Interviewer: What surface of the target does this nanobody cover?

Designer: The target is a polyketide cyclase/dehydrase/lipid transport protein from Rarobacter. The binder covers a patch where a helix, a loop and neighboring strands meet, largely hydrophobic with charges along one side. All structures here are computed, and every change in binding is a prediction rather than a measurement.

Interviewer: The target sequence is: MAKFDQIETGLEPLAARDAIHDYLWGQGWTVTQNGPWEADVERGSLGATALLGPFAGAGKHHVKFRMQVFATPGGVAAVRFQRFTGGDIGNKGAGRAAEIFAETVTEIAKQFGA

The starting nanobody, numbered sequentially rather than by an antibody scheme, is: EVQLVESGGGLVQAGGSLRLSCAASGFTFSDLMGTWYRQAPGKEREWVAAILEGGRTLYADSVKGRFTISRDNSKNTVYLQMNSLKPEDTAVYYCNVGPYGPIPGAEEYWGQGTQVTVSS

In silico complex, binder last:
């Protein structure tokens, strides 16, 4: 069964990487490159948000995921997304973090999916 | 025999420079991507820089502005010029050569590594 954790794009690998990184930057994500084809994408504050969650109102849930770009046999990129859940224990916003992740991947699929 | 051989490592004082080389033999590098990684004792391997077949370069944030990757296809060689070296750059540096955009199951090659030590 296909899942939203992988997207086939219509773009060659570098173009896909750049376009998705630019989209994520424009949406307020921090993108940290771990390799030419792998980046960690992060938003929100784990410590401060977890501590102040009910009282912050405007606080953002911490969301972190990894994106990986692969070449497919057709020469276009597939992109895989995996959420980091290591901060979920004791985090009252963990359900919201999972929703934000899923919404983000869905939007990337709509804009960049082949 | 297919080989990648790194060279150019050594001991240097902070603020100094080194140039690493990664020479390929037994295959043609010109249509492949070159990548440098490094690993300090007790740490996970860390990406440093990459150079694509067409010459476009990519850098990790920690080295941007200090390191320059380049290639000479006539010599089947990838270079890493390291300037303004810091003690935290101390690591074994590894060269990797493989296809543009990782292709699952595609062949890639690794060197044995060259030690870089930056003293205060």
């Amino acid at each position: 069964m296909a899942k939203f954790d992988q997207i086939e794009t219509g773009l060659e690998p570098l173009a896909a990487r750049d376009a998705i990184h630019d989209y994520l930057w424009g949406q307020g994500w921090t993108v940290t490159q771990n390799g030419p084809w792998e980046a960690d994408v992060e938003r929100g504050s784990l410590g401060a948000t977890a501590l102040l969650g009910p009282f912050a109102g405007a606080g953002k849930h911490h969301v972190k995921f990894r994106m990986q770009v692969f070449a497919t046999p057709g020469g276009v990129a597939a992109v895989r997304f995996q959420r980091f859940t290591g901060g979920d224990i004791g985090n009252k916003g963990a359900g919201r973090a999972a929703e934000i992740f899923a919404e983000t991947v869905t939007e990337i699929a709509k804009q960049f999916g082949a | 025999e297919v080989q990648l051989v790194e060279s150019g490592g050594g001991l240097v004082q902070a603020g100094g420079s080194l140039r690493l080389s990664c020479a390929a033999s037994g295959f043609t590098f010109s249509d492949l991507m070159g990548t440098w990684y490094r690993q300090a004792p007790g740490k996970e391997r860390e990406w440093v820089a990459a150079i694509l077949e067409g010459g476009r370069t990519l850098y990790a944030d920690s080295v941007k502005g200090r390191f320059t990757i380049s290639r000479d296809n006539s010599k089947n060689t990838v270079y890493l010029q390291m300037n303004s070296l810091k003690p935290e750059d101390t690591a074994v540096y590894y060269c990797n050569v493989g296809p543009y955009g990782p292709i699952p199951g595609a062949e890639e090659y690794w060197g044995q590594g060259t030690q870089v030590t930056v003293s205060s």

What does L58Y in the binder's CDR2 do?

Designer: Predicted binding is sharply reduced. L58 rests against target R17 and P36, and with tyrosine there is no reliable placement of the binder. Its size or hydroxyl may fit poorly.

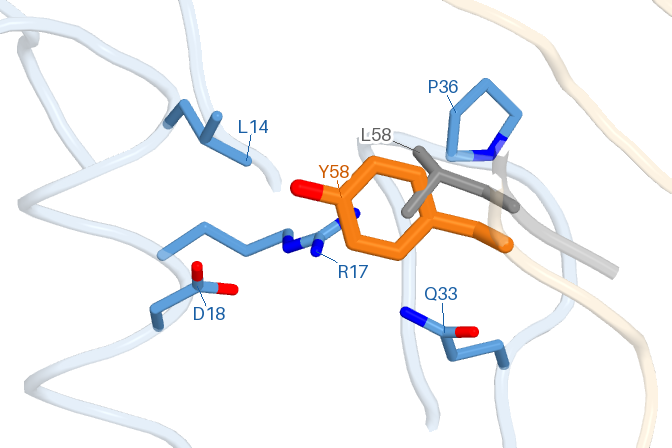
L58Y is shown near target R17 and P36, with the old side chain gray, the new one orange and target residues blue. The close-ups each come from a single predicted structure, whose polar contacts are dashed; some don't hold up in repeat predictions, and the text doesn't count them.

Interviewer: And M33Q in CDR1?

Designer: Predicted binding is essentially unchanged. Methionine's packing against target P36 and W37 gives way to a hydrogen bond with W37, which binder L52 now also touches. These changes may offset each other. The parent sequence keeps methionine.

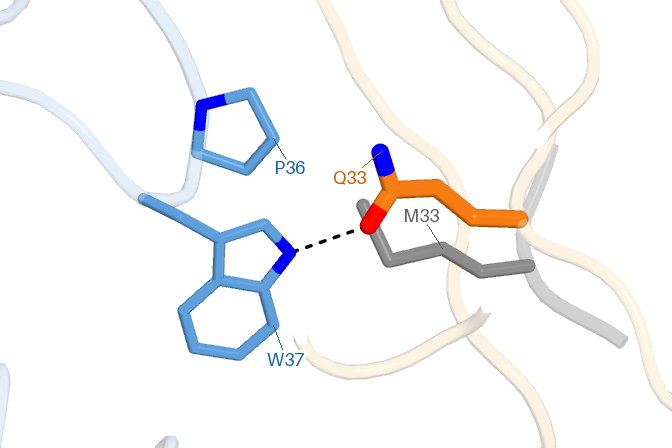
M33Q is shown beside target P36 and W37.

Interviewer: What about Y100Q, G101S and P102T together in CDR3?

Designer: Computed binding goes down. In the parent sequence, Y100 hydrogen-bonds to target E12, and P102 lies against target W37, V69 and F70. Replacing both rings with polar side chains may cost packing, but the variant's placement is uncertain and no single mutation can be blamed.

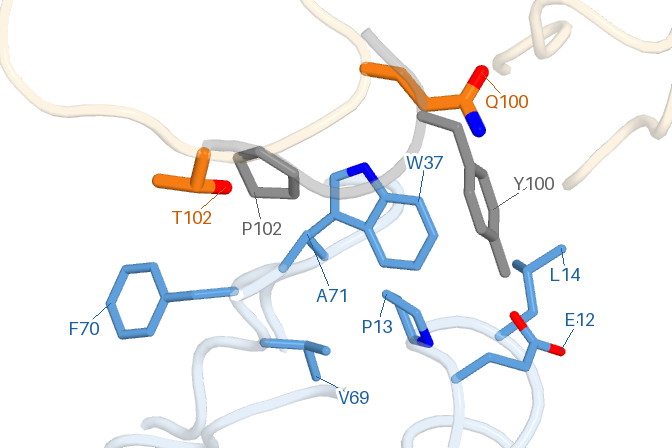
Y100Q and P102T are shown with target E12, W37, V69 and F70.

Interviewer: How does G101R fare alone?

Designer: Predicted binding is improved, and this becomes the parent sequence. Glycine grazes target P13, W37 and A71, while arginine only brushes A71, T72 and G75. Nearby, binder P102 gains packing against P13 and A71, and binder L52 against W37, although M33 and Y100 lose contacts. The benefit may therefore be indirect.

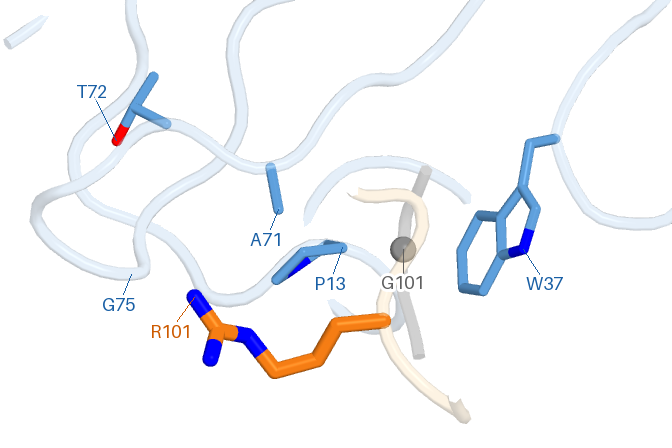
G101R is shown among target P13, W37, A71, T72 and G75.

Interviewer: With R101 in place, what does P102L do?

Designer: Computed binding goes down steeply. Proline touches target P13, W37, V69, F70 and A71, and forms a backbone hydrogen bond with A71. The leucine variant has no dependable bound structure, so perhaps this version of the loop needs proline's rigidity.

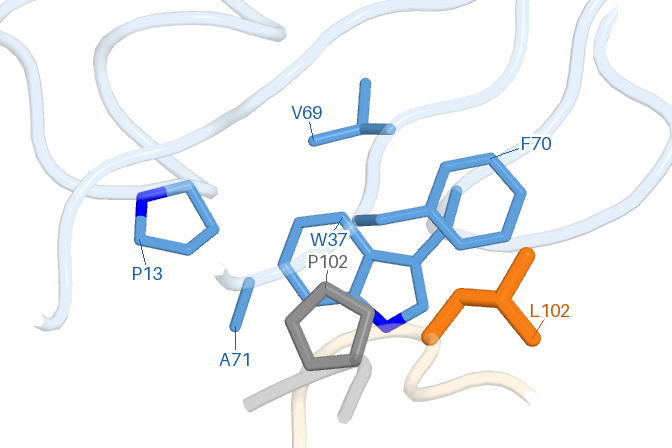
P102L is overlaid on the earlier design's pose, beside target W37, V69, F70 and A71.

Interviewer: And P102D?

Designer: It is computed to be strongly unfavorable. The binder's position becomes uncertain, but putting a charge on the hydrophobic surface that proline covers is plausibly costly.

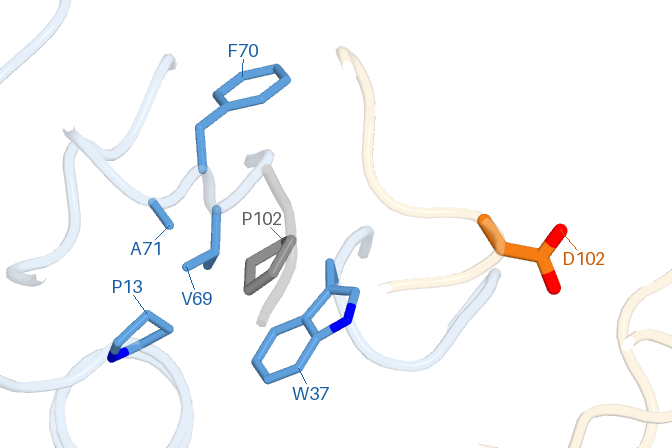
P102D is overlaid on the earlier design's pose, beside target W37, V69, F70 and A71.

Interviewer: What happens with D31N in CDR1, plus R101G and P102L?

Designer: Computed binding goes up, and all three carry forward into the parent sequence. L102 lies against target W37, Q68, V69 and F70, keeping the backbone hydrogen bond to A71 and adding one to V69. Binder M33 regains W37 and Y100 regains P13. Residue 31 makes no lasting contact before or after.

Leucine thus fares very differently in this setting. Flexible G101 may let the backbone pair with the target strand, though a contribution from D31N cannot be excluded.

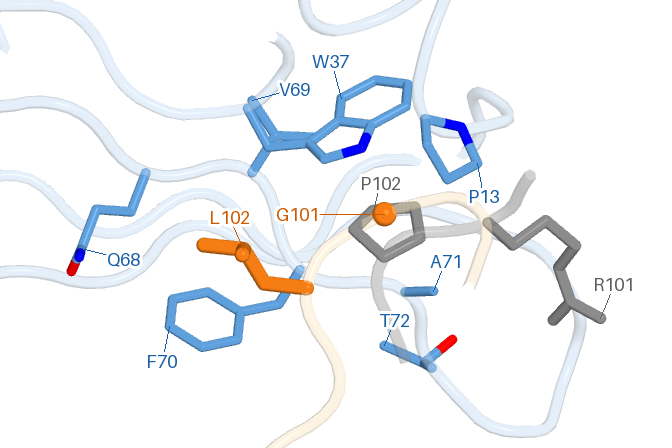
P102L and R101G are shown with target W37, Q68, V69, F70 and A71.

Interviewer: What about P104Y, further along CDR3?

Designer: Predicted binding is reduced. Either residue contacts target F70, so the larger ring adds no partner, while binder L52 loses contact with target L14. Proline may help shape the loop.

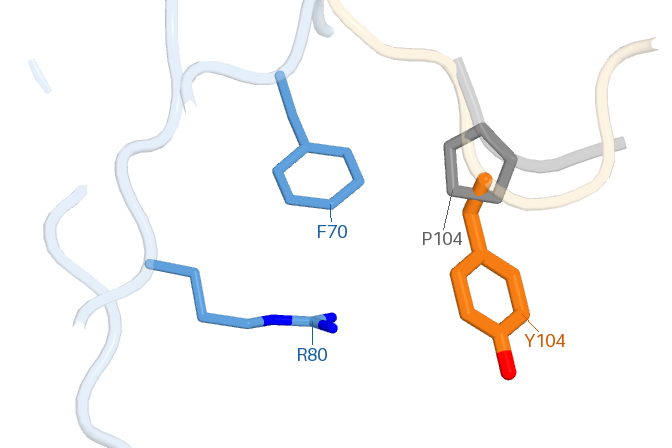
P104Y is shown near target F70 and R80.

Interviewer: How about R56K in CDR2, with L102Y and I103M?

Designer: The combination is computed to be highly unfavorable. Lysine still touches target L14 but lacks arginine's salt bridge to D18. Y102 gains a hydrogen bond to target Q68, yet loses packing against W37 and V69 and the backbone bond to A71. M103 also lets go of A71. Any of these losses could matter.

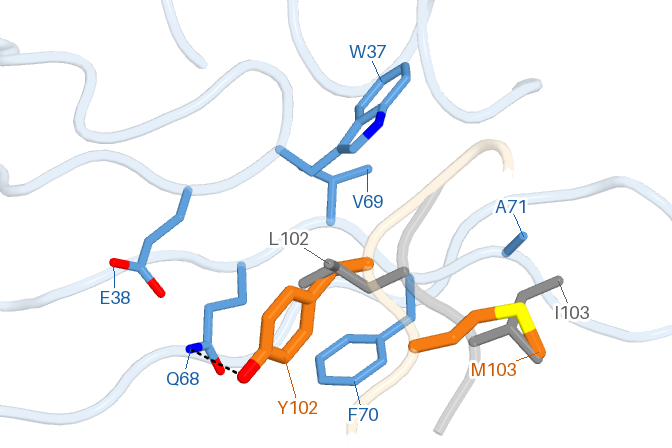
L102Y and I103M are shown with target W37, Q68, F70 and A71.

Interviewer: And Y100F, G101A and L102A?

Designer: Predicted binding is greatly reduced, and no trustworthy complex emerges. The variant removes the hydroxyl that can bond to target E12, restricts the backbone and shortens the side chain covering target W37 and F70. Their effects cannot be separated here.

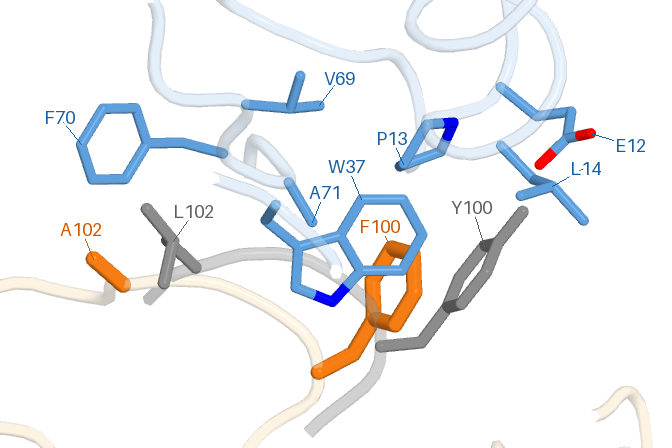
Y100F and L102A are shown with target E12, L14, W37 and F70.

Interviewer: What do Y100K, G101A and I103T give?

Designer: Computed binding goes far down. K100 makes a backbone hydrogen bond to target W37 in place of tyrosine's contacts with the helix and E12. A101 settles against target P13 and W37, but T103 only skims A71, and binder L102 loses its backbone bond to V69. The loop appears to loosen on both sides of the patch.

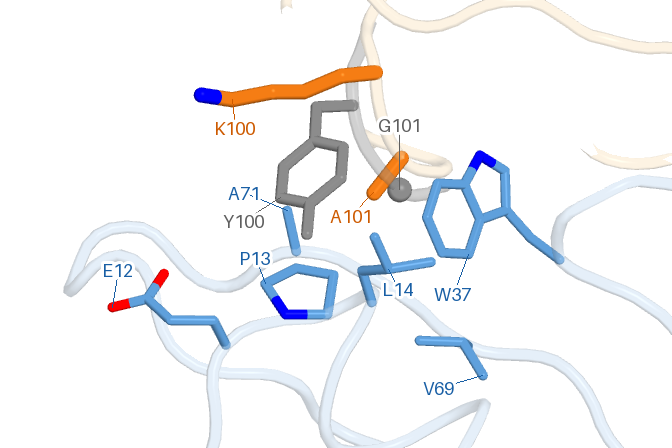
Y100K and G101A are shown with target E12, P13, L14 and W37.

Interviewer: What does Y100F do by itself?

Designer: Predicted binding is severely reduced. Tyrosine hydrogen-bonds to target E12 and the L14 backbone while touching P13, L14 and W37. Phenylalanine retains only W37. Since the two differ by just a hydroxyl, that group probably anchors the ring at the start of the helix.

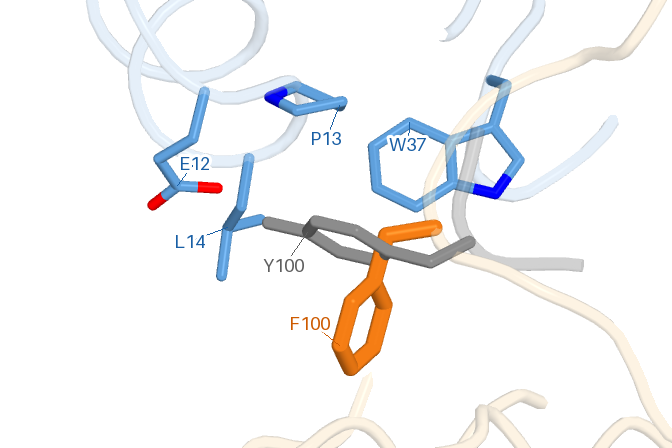
Y100F is shown beside target E12, P13, L14 and W37.

Interviewer: Back in CDR2, what about L58F?

Designer: Predicted binding is about the same, and leucine stays. Phenylalanine keeps target L14 and R17 and adds P36 and W37, but binder A50 and L52 lose packing, and R56 switches its salt bridge from target D18 to E12. An aromatic ring can evidently fit, which hints that tyrosine's hydroxyl is the difficulty in L58Y, although that variant has a different parent sequence.

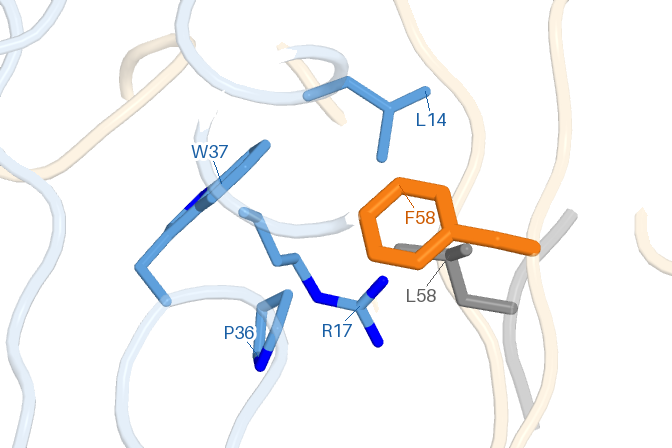
L58F is shown with target L14, R17, P36 and W37.

Interviewer: And L52G, L58I and P104R together?

Designer: They are computed to be very unfavorable. In the parent sequence, both leucines touch target L14, and P104 meets target F70. Disturbing that hydrophobic cover may be responsible, but the variant's structure is too uncertain to tell.

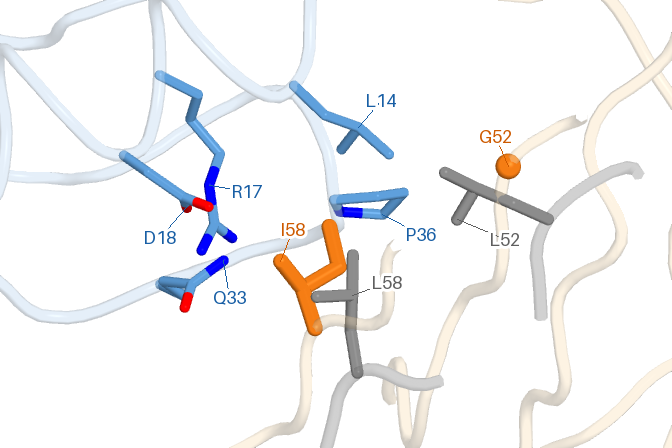
L58I and L52G are shown near target L14, R17 and P36.

Interviewer: What about T35M in CDR1, with P99I and L102F in CDR3?

Designer: Computed binding goes down heavily, leaving no credible bound arrangement. T35 and P99 lightly touch target P36 and W37 respectively, and L102 already fits against the strand. Larger side chains might crowd the interface, though none is tested alone.

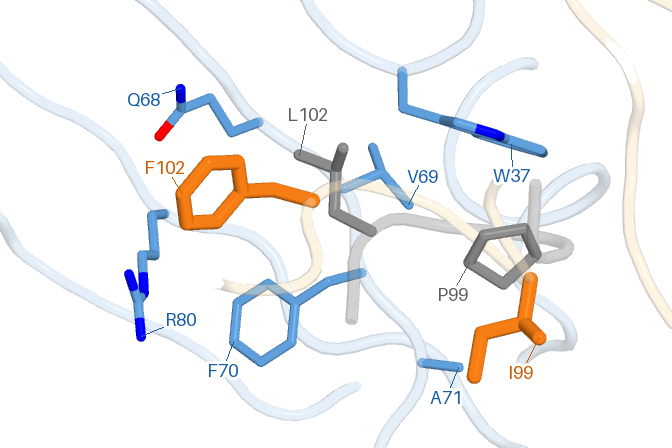
L102F and P99I are shown with target W37, Q68, V69 and F70.

Interviewer: What does L58G do?

Designer: Predicted binding is drastically reduced, and the binder cannot be placed with confidence. Glycine removes the side chain covering target L14 and R17. Since phenylalanine is tolerated, this position seems to need nonpolar bulk.

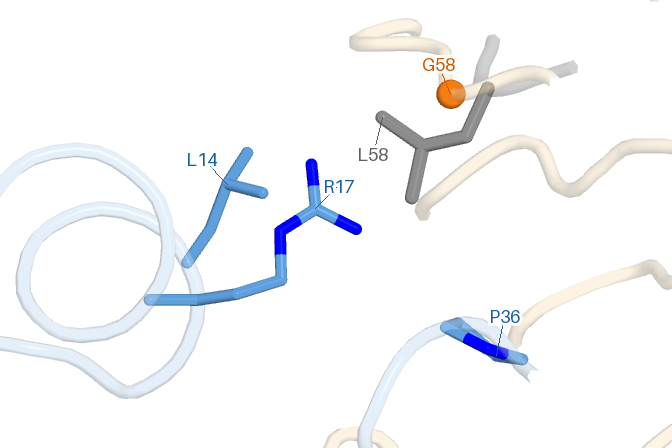
L58G is shown beside target L14, R17 and P36.

Interviewer: Which design comes out best overall?

Designer: The one differing from the start by D31N and P102L, with glycine restored at 101. Its predicted binding is greatly improved over the start, and confidence in the modelled interface is moderate.

Its sequence is: EVQLVESGGGLVQAGGSLRLSCAASGFTFSNLMGTWYRQAPGKEREWVAAILEGGRTLYADSVKGRFTISRDNSKNTVYLQMNSLKPEDTAVYYCNVGPYGLIPGAEEYWGQGTQVTVSS

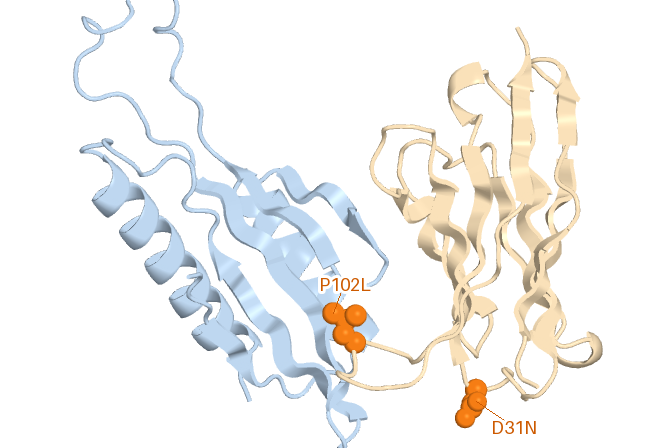
The whole final complex is shown with the target pale blue, the binder pale orange and side chains that differ from the start as orange spheres.

Interviewer: So what does this target want from a binder?

Designer: The predictions favor a CDR3 that holds both the helix and the strand. That means tyrosine at binder position 100, bonding to target E12 and the L14 backbone, and leucine at 102 next to G101, covering target W37 and F70 while pairing its backbone with V69 and A71. Binder I103 and P104 extend that packing.

Elsewhere, they favor leucine or phenylalanine at 58 against target L14 and R17. The best design also keeps binder L52 on L14, R56 paired with D18, and M33, W47 and A50 around P36, though glutamine is tolerated at 33.

They argue against losing the hydroxyl at 100, glycine or tyrosine at 58, tyrosine at 104, and aspartate or leucine at 102 when arginine occupies 101.